Tuning a minibinder against a YCII-related domain-containing protein

The target is a YCII-related domain-containing protein, or possibly one domain of it.

Target sequence: MATEQYFIIVPDLPSAPRLAVRPKHFAKISQESPTSLPRTLFGGAYLSSQPTPEATSTPEKWPFAGSSLVLELPAGSGEGAVKEWLKNDPYSTGGVWDWENARIFKFKAGVSNVKELSTGGAAAVATASGDGETEA

Starting minibinder: SLADLTEAELARLYGEIFFPMMEAEFESIREDVRAKGGTPEAIAEGRERIAEFADEMDDIYQAMLRERRAAQ

Computed backbone of the complex, before any changes:
Amino acid sequence: MATEQYFIIVPDLPSAPRLAVRPKHFAKISQESPTSLPRTLFGGAYLSSQPTPEATSTPEKWPFAGSSLVLELPAGSGEGAVKEWLKNDPYSTGGVWDWENARIFKFKAGVSNVKELSTGGAAAVATASGDGETEA
Amino acid sequence: SLADLTEAELARLYGEIFFPMMEAEFESIREDVRAKGGTPEAIAEGRERIAEFADEMDDIYQAMLRERRAAQ
Repeated sequence: MATEQYFIIVPDLPSAPRLAVRPKHFAKISQESPTSLPRTLFGGAYLSSQPTPEATSTPEKWPFAGSSLVLELPAGSGEGAVKEWLKNDPYSTGGVWDWENARIFKFKAGVSNVKELSTGGAAAVATASGDGETEA
Repeated sequence: SLADLTEAELARLYGEIFFPMMEAEFESIREDVRAKGGTPEAIAEGRERIAEFADEMDDIYQAMLRERRAAQ
């Protein structure tokens, strides 16, 4: 099947309850199939600043600002399908993602040095630390 | 008192209390799946445990929200 990929930057809403919604977001990710579409190829939280060395042991206090991810869909799906996918995530329904203001770019992977942090639902429970990023 | 917190402050407090436990539980579930050989059955069980745990964590958060509202 021909596919297309999108690089996505979705900011958090002001005062987003990210840590409170994170378990439901992770549960949704754990249900994704690594072999069916749509699927997340890479994902993580982005920060408004890097934590200090003293803060590395308290990731619950990091300055999370949003999420960044690469999503793969069937060819011809288009940006509207990406926005619908974002809208239906627990982070969106839970008041974390400002999905209406997501930045969505057509994407072509060039280099990847990321290990198997998460490859979707089945792999998330079997082979990797789920989503190895701290989206908290 | 929870009544003295905004919803944003409550969400932050919840995260500070429970995030380490969440991470530990998710890792424990993944380790159990790996110990069972990562079979389709073990993966399905792991997904169910993750979903159940996520529901429990949400129940705690919703209870804190209800307690806050009742105290206002």

Every structure and outcome here is a computer model's prediction, not a laboratory measurement.

What does Glu23Lys do in the binder's first helix? The mutant is predicted to bind worse than the starting design, which remains the baseline. Glu23 forms a salt bridge with target Arg22, whereas lysine only grazes target Pro59. Putting a positive charge near arginine probably replaces an attraction with a repulsion.

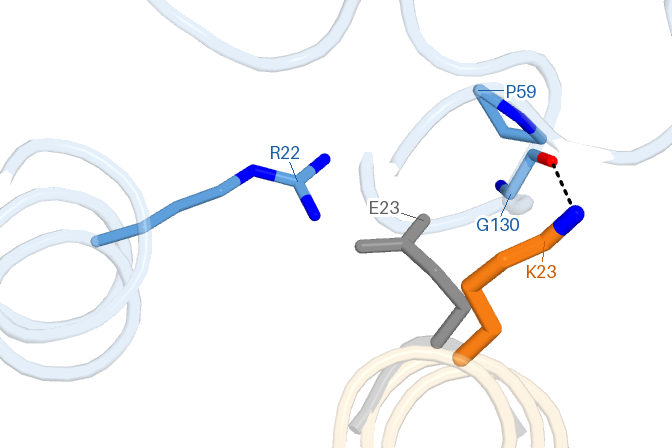
Glu23Lys, with the old side chain in gray, the new one in orange, and target residues, including Arg22 and Pro59, in blue. In every panel, a dashed line is a polar contact in that particular model; the text counts only contacts that most of the models share.

How does Ala8Ser/Asp58Gln, with a change in each helix, fare? It is predicted to bind far worse. In the baseline, Ala8 brushes target Ser15 and Asp58 rests against target Lys24. The mutant cannot be placed reliably on the target. Losing a negative charge beside the lysine may matter, but neither change is tested alone.

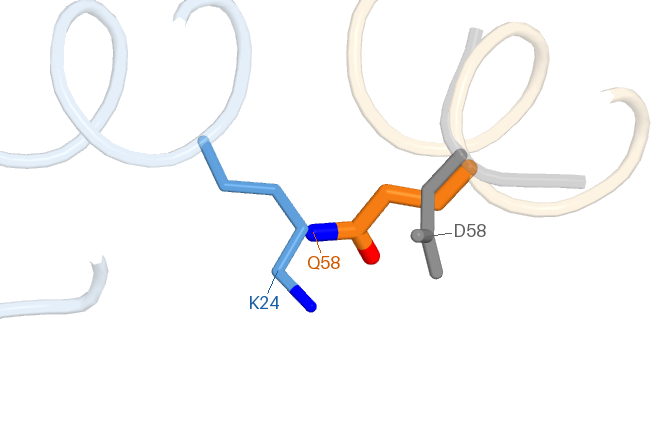
Asp58Gln near target Lys24, with the mutant laid onto the baseline's pose.

What about Arg47His, in the second helix? This is predicted to destabilize the complex. Histidine keeps arginine's hydrogen bond to the backbone of target Ser30 and adds contact with target Gln31. However, the binder shifts and its Ile50 loses touch with that serine, suggesting that the shorter side chain holds on at some cost to nearby packing.

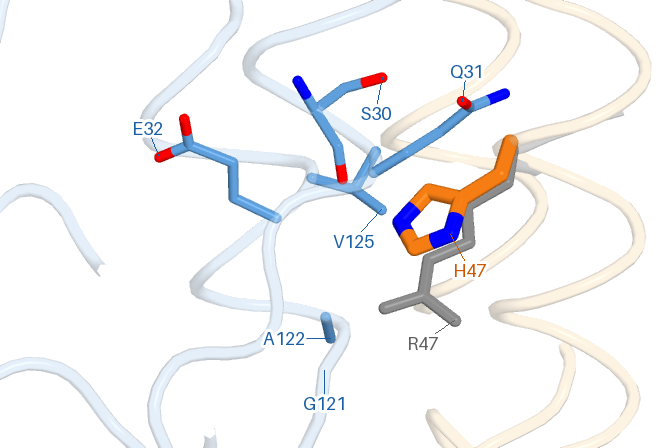
Arg47His with target Ser30, Gln31, Glu32 and Val125.

What happens with Ile60Arg, further along that helix? The mutant is predicted to bind better and becomes the baseline. Neither side chain makes lasting contact with the target, so the contacts do not explain the gain.

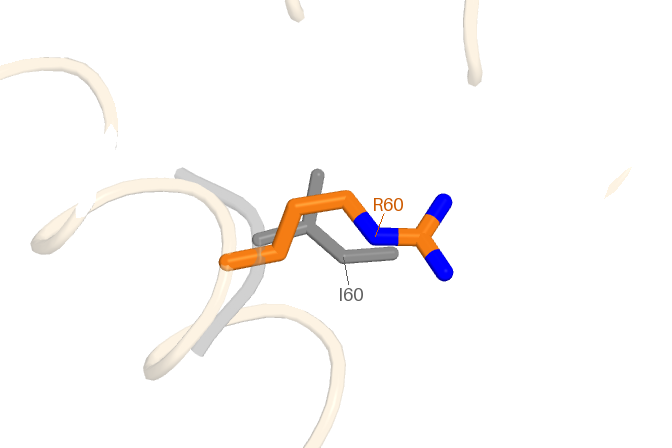
Ile60Arg, with no target residue close enough to draw.

How does the second helix take Arg47Glu/Ile50Leu/Met57Arg? Predicted binding is far worse, with no dependable bound arrangement. In the baseline, Arg47 hydrogen-bonds to the target backbone at Ser30 and Glu32, Ile50 lies against target Phe26, Ala27 and Ser30, and Met57 covers target Pro23. Glutamate cannot donate those hydrogen bonds, and a charged arginine may suit the proline ring poorly, but the blame cannot be divided among the changes.

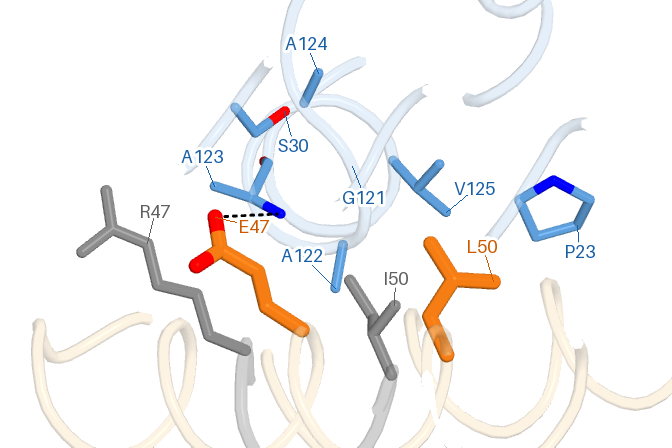
Arg47Glu and Ile50Leu with target Pro23, Ser30 and Gly121 through Val125.

What comes of Glu16Tyr, in the first helix? It is predicted to bind worse. Glu16 sits against target Glu60, and tyrosine keeps that contact while also reaching target Lys61. The extra contact may not repay the loss of a negative charge near that lysine.

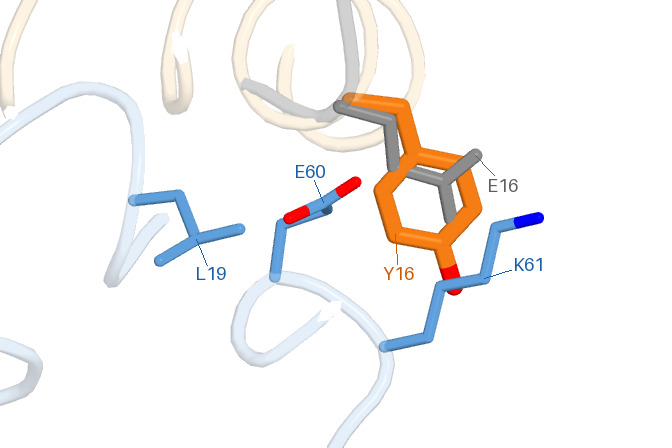
Glu16Tyr with target Leu19, Glu60 and Lys61.

And Glu23Lys/Ala54Leu? The pair is predicted to destabilize the complex greatly, leaving the binder's position uncertain. Glu23Lys again removes the salt bridge to target Arg22, while leucine replaces a small alanine tucked against target Pro23 and Lys24. Crowding there plausibly adds to the damage.

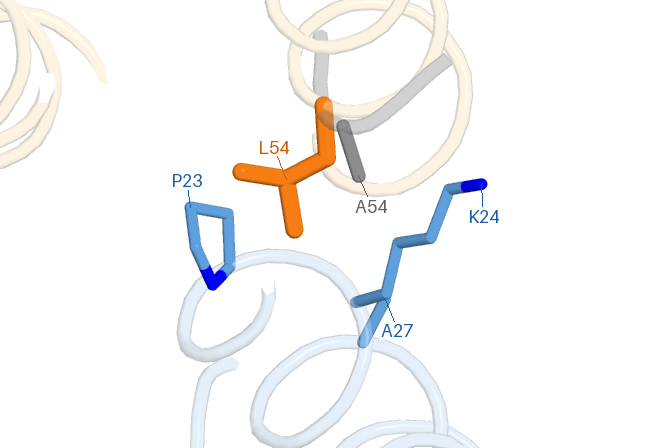
Ala54Leu with target Pro23, Lys24 and Ala27.

Where does Tyr14His/Ile29Met/Ile43Phe lead? This mutant is predicted to bind far worse, and no trustworthy complex emerges. Before the changes, Tyr14 touches target Ala20, Ile43 touches target Val125, and Ile29 has no consistent target partner. Reshaping those nonpolar contacts may be responsible, though no single change is isolated.

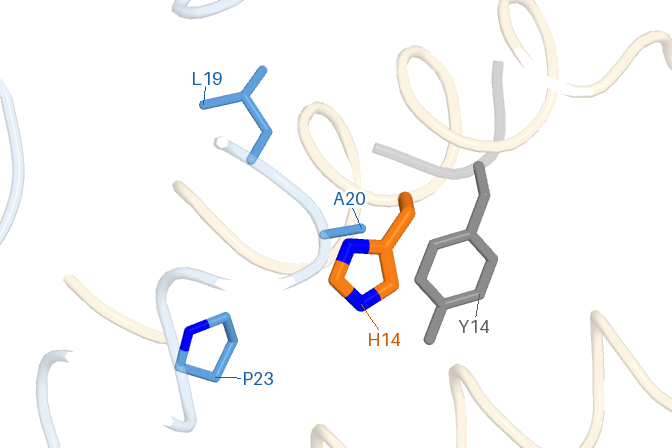
Tyr14His with target Leu19, Ala20 and Pro23.

What is the effect of Glu16Asp/Asp58Trp? It is predicted to destabilize the complex severely. The changes shorten the side chain beside target Glu60 and put a bulky, neutral ring in place of the acid beside target Lys24. With no reliable placement, this mutant cannot show which matters more.

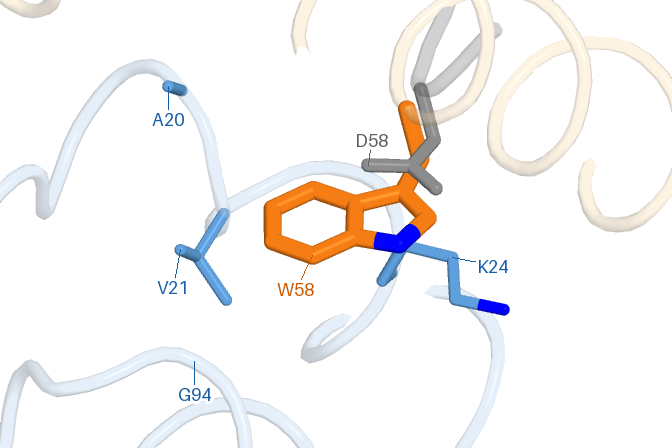
Asp58Trp with target Ala20, Val21 and Lys24.

How does Met57Ile compare with the baseline? It is predicted to bind far worse. Methionine lies against target Pro23, which isoleucine scarcely reaches. Binder Phe26 also loses that proline, and binder Ile50 loses the target's own Phe26. Both side chains are hydrophobic, so methionine's length and flexibility seem to be what count.

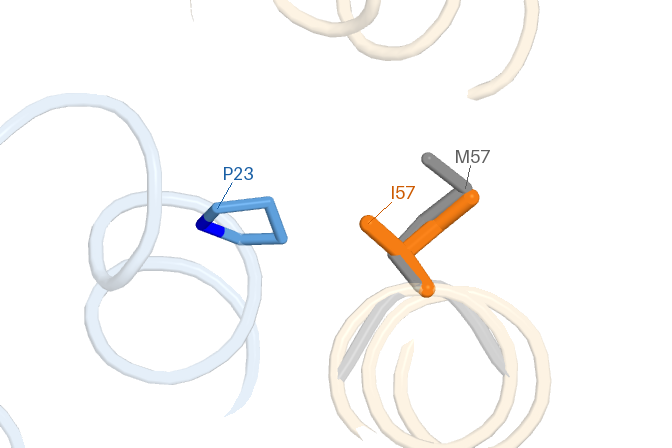
Met57Ile with target Pro23.

What does Glu16Asp do alone? Binding is predicted to be far worse. Aspartate trades contact with target Glu60 for a salt bridge with target Lys61, which looks favorable, so the contacts do not readily explain the drop. This change could, however, account for the earlier Glu16Asp/Asp58Trp result.

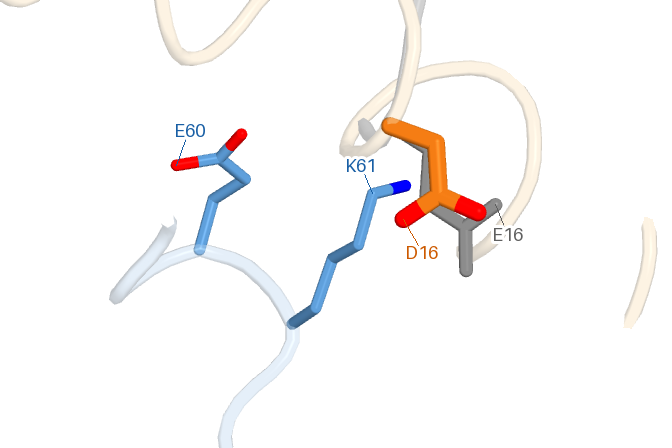
Glu16Asp with target Glu60 and Lys61.

What about Ala54Arg, in the second helix? It is predicted to destabilize the complex greatly, and the binder finds no convincing position. Alanine's methyl group fits against target Pro23 and Lys24. Together with the leucine mutant, this suggests there is little room here, and arginine also brings a like charge toward the lysine.

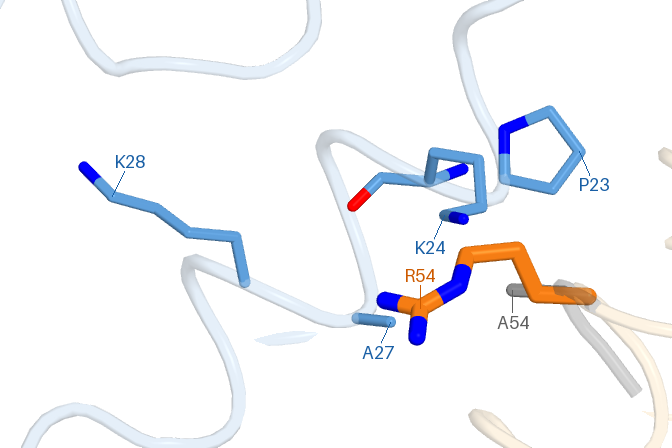
Ala54Arg laid onto the baseline's pose, with target Pro23, Lys24, Ala27 and Lys28.

How does Glu23Asp fare? The mutant is predicted to bind worse. Aspartate keeps the negative charge but loses the salt bridge with target Arg22 and finds no stable replacement. Since lysine also does poorly here, the position appears to need both glutamate's charge and its reach.

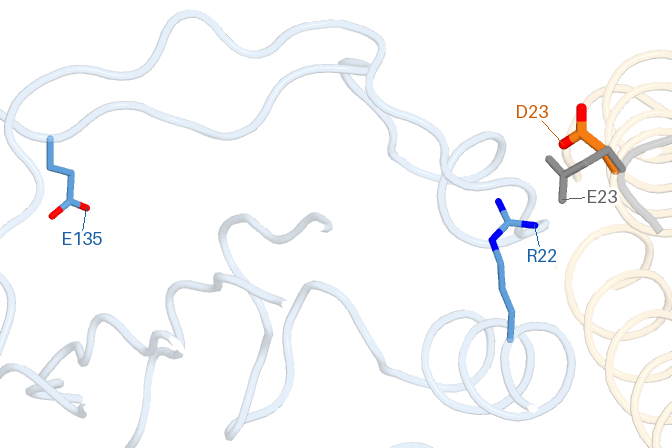
Glu23Asp with target Arg22 and Glu135.

What happens with Phe18Thr/Phe19Tyr, neighbors in the first helix? The pair is predicted to stabilize the complex and joins Ile60Arg in the baseline. Binder position 18 has no regular target contact before or after, and Tyr19 keeps phenylalanine's contacts with target Leu19, Arg22, Pro59 and Glu60. Elsewhere, binder Glu16 gains a salt bridge with target Lys61, and binder Ile50 exchanges target Phe26 for Val125. A subtle resettling may explain the gain, but neither change can be credited alone.

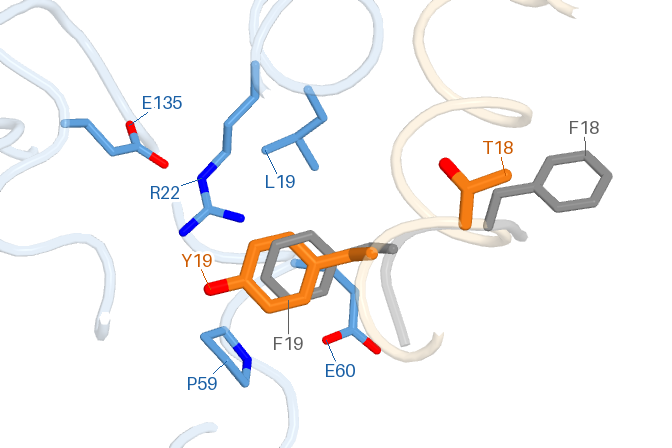
Phe18Thr/Phe19Tyr with target Leu19, Arg22, Pro59 and Glu60.

And Met22Gln/Glu27Arg/Glu56Arg? This mutant is predicted to bind better, and all three changes enter the baseline. Met22 simply leans on target Arg22 and Pro23. Glutamine keeps the proline contact while its amide hydrogen-bonds to target Arg22 and the backbone of target Leu19. Those bonds are a tempting explanation, since binder positions 27 and 56 engage the target steadily in neither design. Still, the arginines alter the binder's overall charge and may contribute.

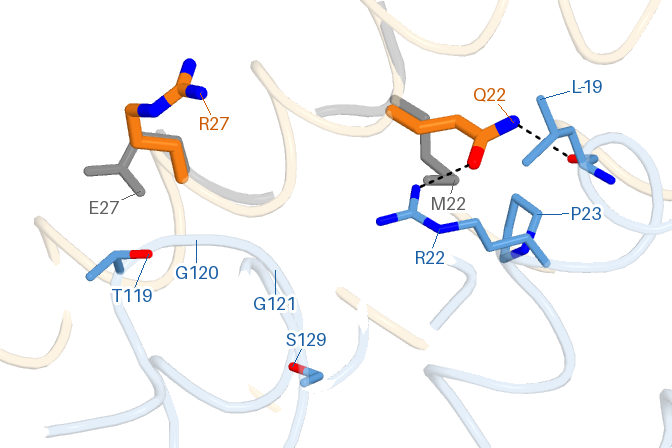
Met22Gln and Glu27Arg with target residues including Leu19, Arg22 and Pro23.

What does Gly46Trp/Asp58Trp do in the second helix? Predicted binding is about the same, so the baseline stays. Gly46 only skims target Val125, whereas Trp46 spreads over target Ser30, Gly121, Ala122 and Val125. Trp58 keeps contact with target Lys24 and adds target Val21. Binder Glu23 also gains a hydrogen bond to target Ser118, and binder Arg34 meets target Val125. A larger interface does not guarantee a better prediction.

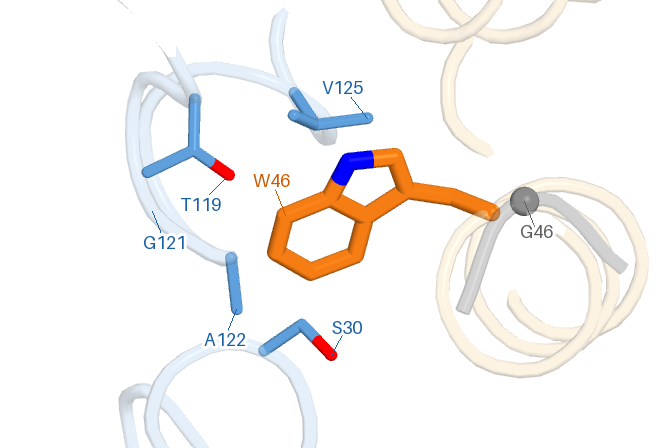
Gly46Trp with target Ser30, Gly121, Ala122 and Val125.

The best design overall carries Phe18Thr/Phe19Tyr/Met22Gln/Glu27Arg/Glu56Arg/Ile60Arg. It is predicted to bind far better than the start, and its interface is modelled with confidence.

Final sequence: SLADLTEAELARLYGEITYPMQEAEFRSIREDVRAKGGTPEAIAEGRERIAEFADRMDDRYQAMLRERRAAQ

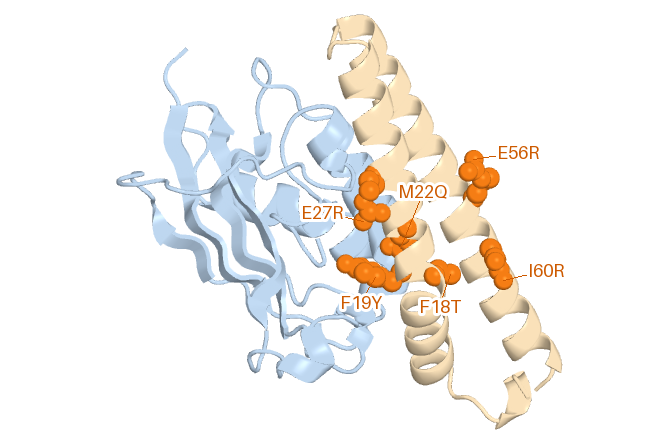
The whole final complex, with the target in pale blue, the binder in pale orange and the side chains that differ from the start as orange spheres.

The predictions favor a binder whose two helices fit closely around the target helix running from Leu19 to Gln31. Target Pro23 is central, met by the binder's aromatic Phe26, small Ala54 and long, flexible Met57. Around target Arg22, the favored binder residues are an aromatic ring at 19, a hydrogen-bonding glutamine at 22 and a full-length glutamate at 23. Toward the edges, the best design keeps Glu16 beside target Lys61 and Arg47 donating hydrogen bonds to the target backbone. Its Tyr14 and Tyr61 cover target Ala20, while its Ile43 and Ile50 offer nonpolar surface to target Val125.

The predictions argue against shortening either binder glutamate at 16 or 23, giving up their negative charge, replacing Arg47, adding bulk at 54 or putting a shorter, branched side chain at 57. At these positions, reach and shape appear to matter enough that even a conservative swap can be costly.